Designing a nanobody against homeobox protein HD-8

A site that mixes hydrophobic side chains with acids and bases poses a chemical problem: a binder must cover the nonpolar surface without leaving nearby charges cut off from water and without partners. Here the site belongs to homeobox protein HD-8 from Nosematidae, and the binder is a nanobody (VHH). All structures are computed, and each verdict on binding is a prediction drawn from a modeled interface, not a measurement.

Target sequence: MDEKEYDTVIGLLKLKSMNKSQTPHVKSKKTLKQKRILERVFQITSYPSSITQQDISIILNIPQRSVQIWFQNARHKLKNRTNKDELLDDNNEIPPSVLFKLVNDNKI

Starting nanobody: QVQLQESGGGLVQAGGSLRVSCAASGRTSSISTMAWFRQAPGKEREFLAAMLEYGLTRYGDSVRGRFTISRDYAKNSVDLQLDGLRPEDTAVYYCAASETLRLSSLPELYDYWGQGTQVTVSS

Modelled complex:
């Protein structure tokens, strides 16, 4: 599947999500799989863009605000473990192709 | 458990091109990130490029636009194409690998290292 096909898939999922998004999402506990996927995304970037956070929200079926808060909390836990200059020089937009490969990886 | 072997170094004239390759053997399924660094005499190891197993790449500022990292799935290798070479690119070029998905420019975050291949650029 090429990059355009991945972009098409995420676009269709966004449209499907909009048809169901009129009910506010009740706070819920993340599954172990969702937590592991978020931890793997965090290895790639600690500052995902708003677009990447929206893609994660749709792929994992969790509210985007919950994704945002998860990354805020993860950054607080990390702050003395690596060189901060290297973390701030990250690419904060992850292509949908990478996100789908990461989610579908059997290592989880 | 993972062994890395660089190849493709040598002598090239300024303005020329060279391709260095890094072959991985052993427990290669545990590798999530591969990277290239270089070290000139009397200098610290410099980050050049890194690639995730999923294809995402990162480049060092000094080589952006001149060097290209790519994967050769047939050889199970990660290659670095060196274009527009200058005498200041003369260095030992090192391959590194990590079991994490982090595209790090920090050498200490890489678990495995090759022995290096010499690249010499004459004026």
């Amino acid at each position: 599947m090429d990059e355009k096909e991945y972009d098409t898939v995420i676009g269709l999922l966004k449209l499907k999500s909009m048809n169901k998004s009129q009910t506010p999402h009740v706070k819920s506990k993340k599954t172990l799989k969702q937590k592991r996927i978020l931890e793997r995304v965090f290895q790639i970037t600690s500052y995902p863009s708003s677009i990447t956070q929206q893609d994660i929200s749709i792929i994992l079926n969790i509210p985007q605000r919950s994704v945002q808060i998860w990354f805020q909390n993860a950054r607080h836990k990390l702050k003395n473990r690596t060189n901060k200059d290297e973390l701030l020089d990250d690419n904060n937009e992850i292509p949908p192709s990478v996100l789908f490969k990461l989610v579908n990886d059997n290592k989880i | 458990q993972v062994q890395l072997q660089e190849s493709g170094g040598g002598l090239v004239q300024a303005g020329g091109s060279l391709r260095v390759s890094c072959a991985a053997s052993g427990r290669t399924s545990s590798i999530s990130t591969m990277a290239w660094f270089r070290q000139a005499p009397g200098k610290e190891r410099e980050f050049l490029a890194a690639m995730l197993e999923y294809g995402l790449t990162r480049y060092g500022d000094s080589v952006r636009g001149r060097f290209t990292i790519s994967r050769d799935y047939a050889k199970n290798s990660v290659d670095l194409q060196l274009d527009g070479l200058r005498p200041e690119d003369t260095a030992v070029y090192y391959c590194a690998a990590s079991e994490t998905l982090r595209l790090s420019s920090l050498p200490e975050l890489y678990d495995y290292w090759g022995q290096g291949t010499q690249v010499t650029v004459s004026s």

Numbering is sequential along each chain and follows no antibody scheme. Mutations are always in the binder, and each candidate is made from, and compared with, the working design, the best so far.

1. What does L101->S/R102->Y do in CDR3? Binder L101 rests against target R40, Q43 and I44, with a backbone hydrogen bond to Q43, while binder R102 grazes target Q43 and T82. The candidate is predicted to bind far more weakly and is set aside. No reliable pose emerges. Serine is probably too small and polar to replace leucine's packing, although the two mutations cannot be judged separately.

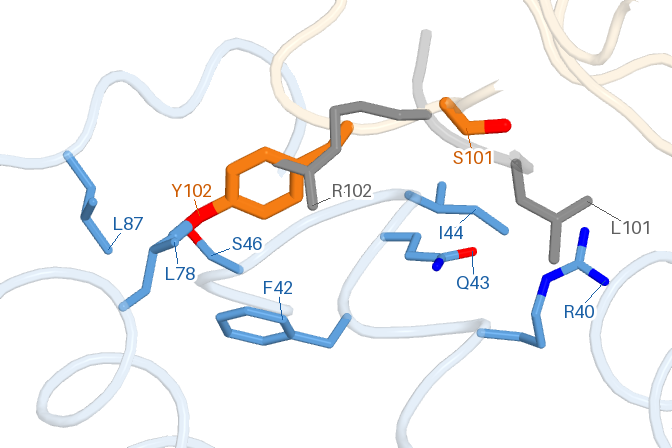
L101->S/R102->Y near target R40, Q43 and I44, with old side chains in gray, new ones in orange and target residues in blue. Each close-up shows one of several predicted models, with close polar atoms joined by dashes; the description keeps to bonds found in a majority of the models.

2. How does T100->L/L101->N fare? Binder T100 only brushes target Q43, while binder L101 covers target R40, Q43 and I44. This pair is expected to reduce affinity sharply and is dropped. The model cannot place the binder with confidence. A leucine next door apparently cannot make up for a polar amide at 101, though it may also do harm of its own.

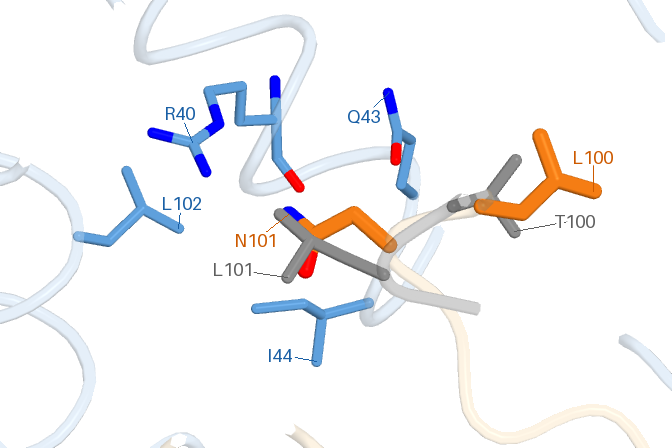
T100->L/L101->N laid onto the working design's pose, beside target R40, Q43, I44 and L102.

3. What follows from Y54->R in CDR2? The tyrosine hydrogen-bonds to target R40 and D105 and lies against target V98, K101, L102 and D105. Predicted binding is about the same, so tyrosine stays. The pose shifts: arginine touches target P95 and forms a salt bridge with target E3, while binder E53 trades target K107 for K101. These new charge pairs may compensate for the ring's lost contacts.

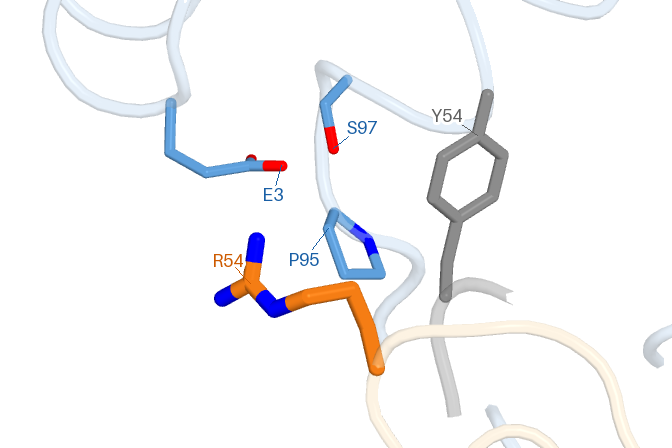
Y54->R with the old binder laid onto the new pose, beside target E3, P95 and S97.

4. What about L106->R, at a CDR3 leucine that sits against target N83 and E86? The predicted effect is neutral, and the working design stands. Arginine only skims target E86 and forms no salt bridge, which suggests that a nearby opposite charge is not enough and that the leucine's packing contributes little here.

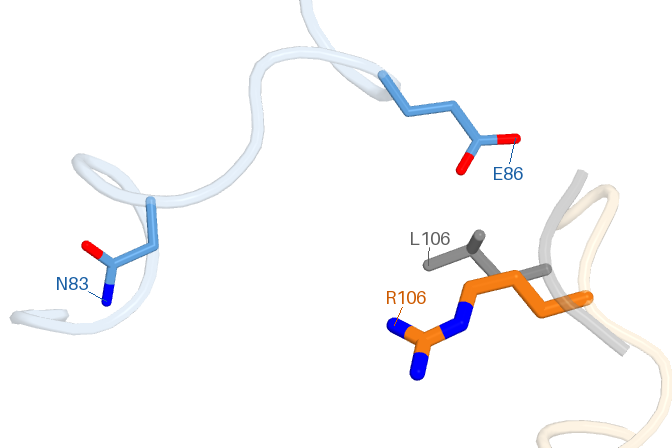
L106->R beside target N83 and E86.

5. How does CDR3 respond to T100->E/R102->P? Both original residues lightly touch target Q43, and the arginine also reaches target T82. The predicted effect is strongly negative, and neither mutation is kept. There is no dependable pose to inspect. Proline restricts the backbone and may distort the loop around binder L101, but the added acid could also be responsible.

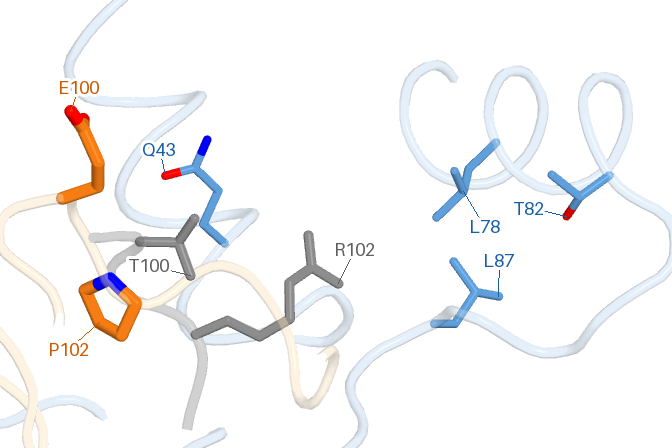
T100->E/R102->P beside target Q43, L78, T82 and L87.

6. What happens with E53->W/R102->G? Binder E53, in CDR2, pairs with target K107 but lies near the like charge of target D105; binder R102 has only glancing contact with target Q43 and T82. The combination is predicted to impair binding severely and is discarded. Its placement is uncertain. A lost salt bridge, a bulky ring and a more flexible CDR3 are all possible causes.

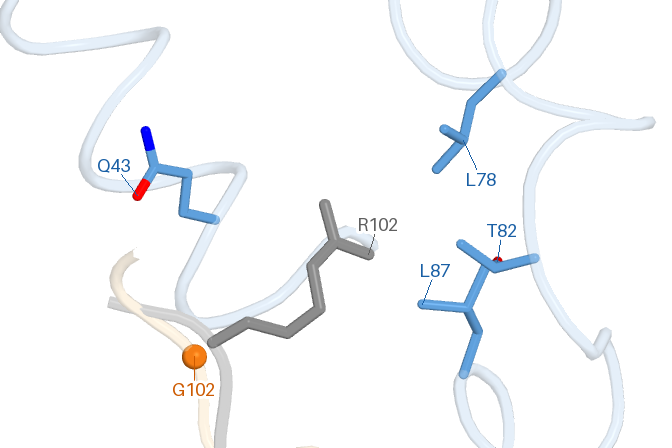
R102->G laid onto the working design's pose, beside target Q43, L78, T82 and L87.

7. What comes of Y54->D, replacing the ring that hydrogen-bonds to target R40 and D105 and covers target V98, K101 and L102? Much weaker binding is predicted, so tyrosine remains. No trustworthy pose results. Aspartate is probably too short to supply either tyrosine's packing or arginine's alternative contacts, and target D105 may repel it.

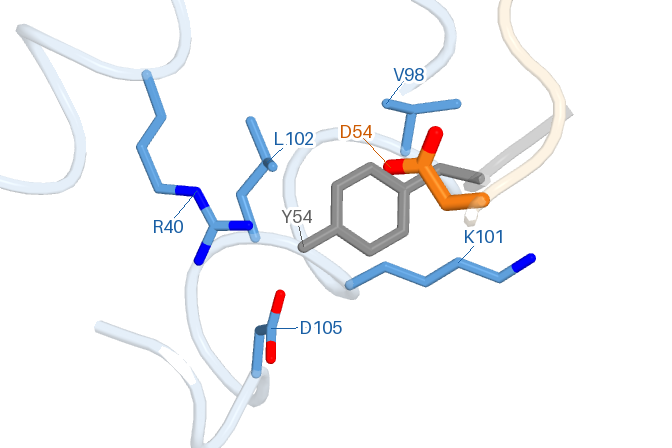
Y54->D beside target R40, V98, K101, L102 and D105.

8. How does L52->N fare, where a CDR2 leucine leans on target I44? It is expected to enhance affinity and enters the working design. Asparagine hardly reaches I44, but binder E53 gains a salt bridge to target R40, and binder Y54 and R102 gain backbone hydrogen bonds to target K101 and Q43, respectively. Binder S29 loses its backbone bond to target K107. The smaller, polar residue may help by letting its neighbors settle.

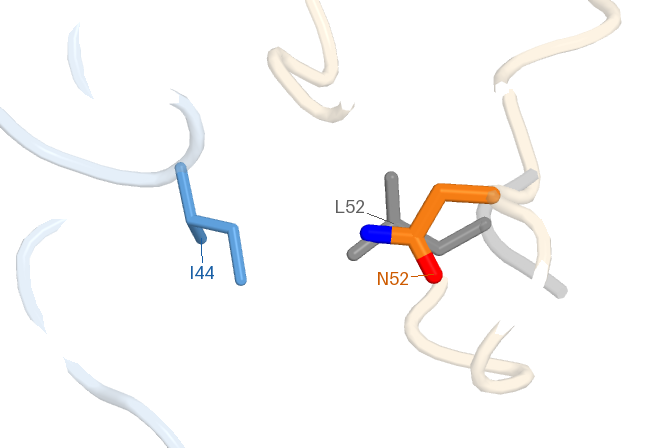
L52->N beside target I44.

9. What does Y54->Q do in this setting? Tyrosine now lies against target R40, K101, L102 and D105, hydrogen-bonding to R40 and D105 and, through its backbone, to K101. The mutation is expected to reduce affinity greatly and is left behind. Modeling yields no convincing pose. Glutamine can form hydrogen bonds, but it has neither tyrosine's broad ring nor arginine's charge, which may explain the result.

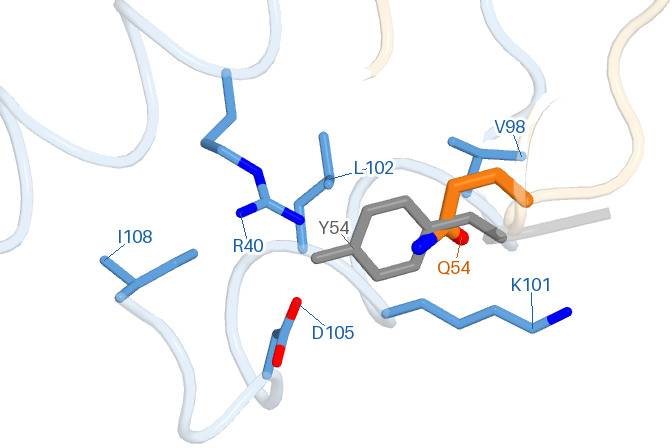
Y54->Q beside target R40, V98, K101, L102 and D105.

10. What is the effect of E108->R/L109->W in CDR3? Binder E108 has no lasting target contact, and binder L109 touches target E86. The candidate is predicted to bind more tightly, and both mutations are carried forward. Both new side chains press against target E86, arginine with a salt bridge and tryptophan with a hydrogen bond. Binder T57 and R58 pick up target N91, while binder R102 loses its backbone bond to target Q43. A cation and a hydrogen-bond donor plausibly suit the carboxylate, but neither earns the credit alone.

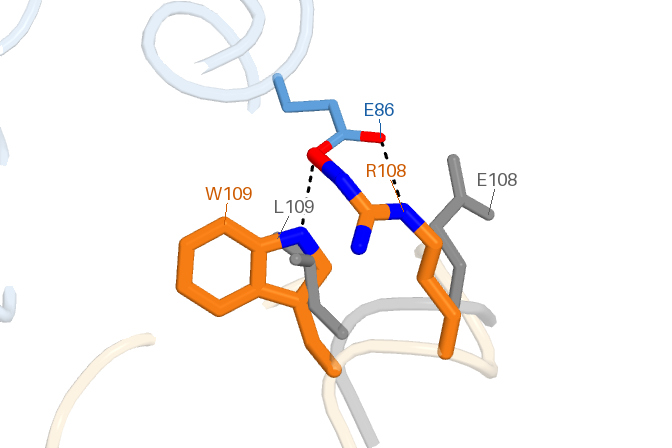
E108->R/L109->W beside target E86.

11. What about L103->V, at a CDR3 residue that only grazes target N91? The predicted effect is positive, and valine joins the working design. It makes no steady target contact itself. Binder R102, however, gains a salt bridge to target D89 and a hydrogen bond to the backbone of target E86, and binder R58 bonds to the backbone of target D89. The contacts with target N91 go, as does the backbone bond from binder Y54 to target K101. The shorter, beta-branched residue may reshape the loop toward the acids.

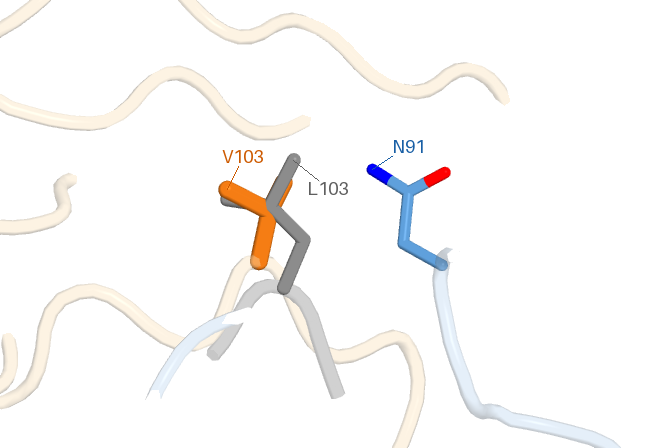
L103->V beside target N91.

12. How does S105->A/R108->E turn out? In CDR3, S105 hydrogen-bonds to target D89 through both side chain and backbone, and binder R108 forms salt bridges with target D85 and E86. Expected affinity is essentially unchanged, and the working design stays. Alanine keeps the backbone bond, glutamate has no stable target contact, and binder L106 loses touch with target D85. The contacts do not explain why these losses cost so little.

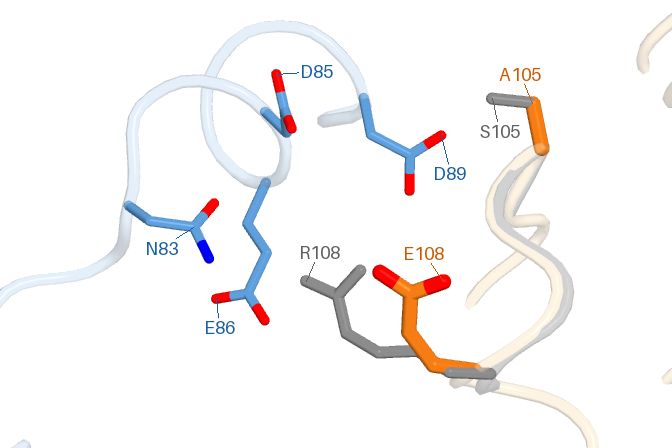
S105->A/R108->E beside target N83, D85, E86 and D89.

13. What does N52->P do to CDR2, where asparagine just brushes target I44? It is predicted to impair binding, so asparagine is retained. Proline makes no lasting contact and the pose shifts. Binder E53 and Y54 lose their polar links to target R40, and Y54 also loses its bond to target D105. New contacts from binder S32, F47 and Y54 to target R40, L88 and V98, respectively, apparently fall short. Proline's rigidity may misalign the loop.

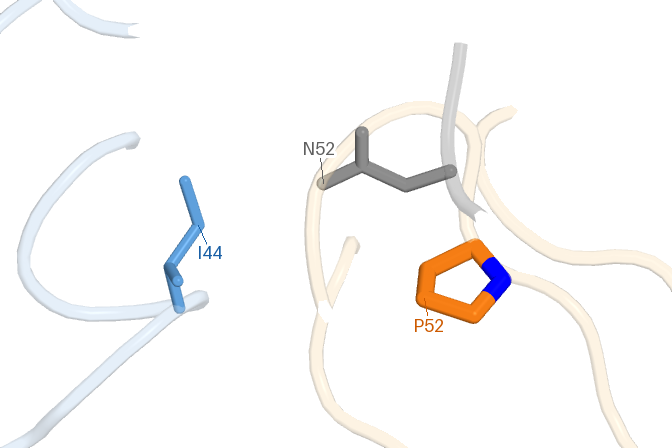
N52->P beside target I44.

14. What results from R102->T? This CDR3 arginine now forms salt bridges with target D89 and D90 and hydrogen-bonds to the backbone of target E86. The candidate is predicted to bind much more weakly and is not adopted. Threonine instead bonds to the backbone of target Q43 and touches target L88. Binder R58 moves from target D89 to D90, and binder L56 and W109 gain packing. A short, neutral side chain probably cannot replace arginine's reach into the acidic cluster.

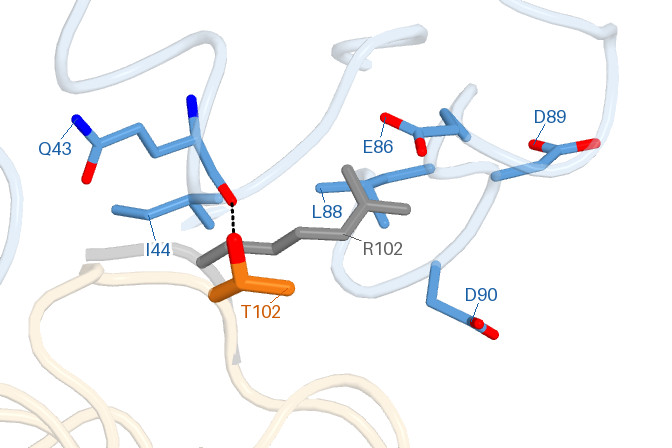
R102->T beside target Q43, E86, L88, D89 and D90.

15. How does L106->I compare, with this CDR3 leucine now against target D85, E86 and D89? No real change in affinity is predicted, and leucine stays. Isoleucine still meets target E86 and D89, while binder R108 loses its salt bridge to target D85 and its packing on E86. The exact shape at binder position 106 seems to matter little.

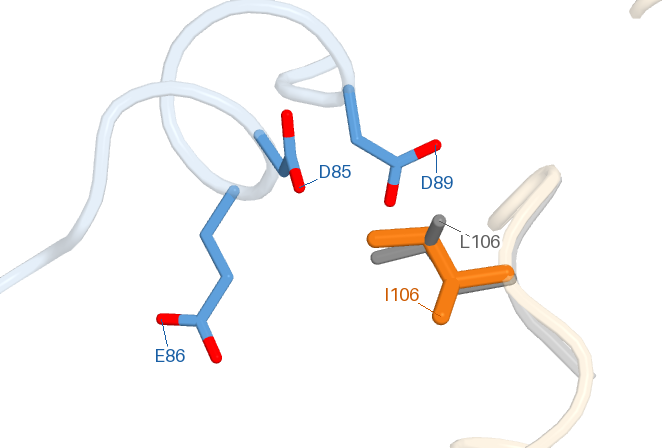
L106->I beside target D85, E86 and D89.

16. What happens with R108->I, replacing the CDR3 arginine that pairs with target D85 and E86? The predicted effect is negative, and arginine is kept. Isoleucine finds no steady partner, binder R102 loses its links to target E86 and D89, and binder L106 leaves target D85. Since glutamate is tolerated here alongside S105->A, lost positive charge may not be the whole reason; a hydrophobic side chain may be ill suited to these polar surroundings.

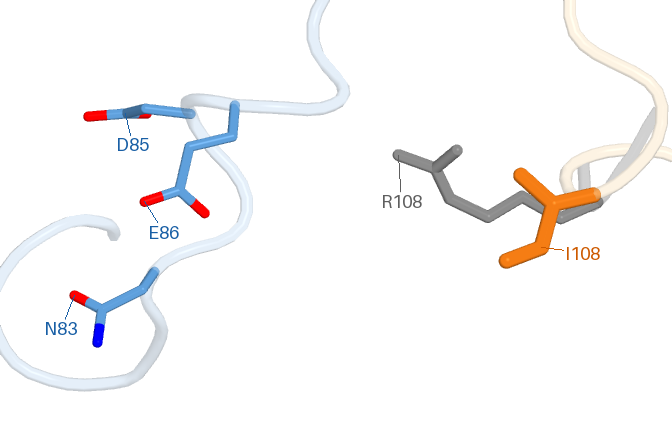
R108->I beside target N83, D85 and E86.

The best design overall carries L52->N/L103->V/E108->R/L109->W. It has a confidently modeled interface and is predicted to bind far more tightly than the starting nanobody.

Final sequence: QVQLQESGGGLVQAGGSLRVSCAASGRTSSISTMAWFRQAPGKEREFLAAMNEYGLTRYGDSVRGRFTISRDYAKNSVDLQLDGLRPEDTAVYYCAASETLRVSSLPRWYDYWGQGTQVTVSS

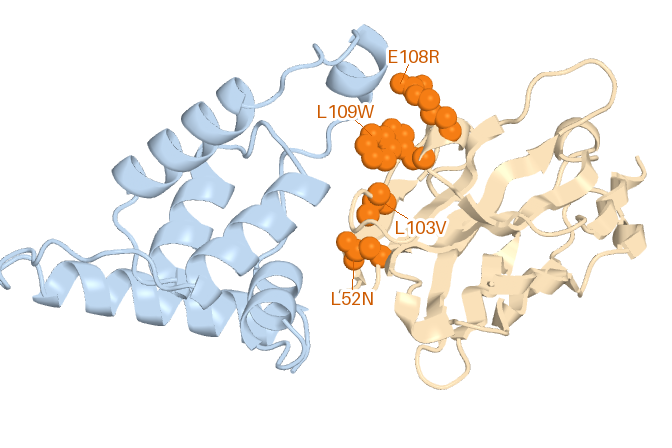
The final complex, with the target in pale blue, the binder in pale orange and side chains that differ from the start as orange spheres.

What does this target want from a binder? Against its helices, the predictions favor nonpolar packing edged with polar bonds. Binder Y54 lies on target R40, K101, L102 and D105, binder L56 covers target I44, P95 and V98, and binder E53 pairs with target R40. Binder L101, on target R40, Q43 and I44, also appears important, though it is only changed in pairs.

Along the acidic stretch of target D85, E86, D89 and D90, the predictions favor long cations and hydrogen-bond donors: binder R102 most clearly, accompanied by R58, R108, S104 and S105. Binder position 106 is tolerant, and W109 has no separately established benefit. Binder N52 and V103 are favored over leucine, apparently for how they position their neighbors.

The predictions weigh against aspartate or glutamine at binder position 54, proline at 52, threonine at 102, isoleucine at 108 and, less certainly, small polar residues at 101.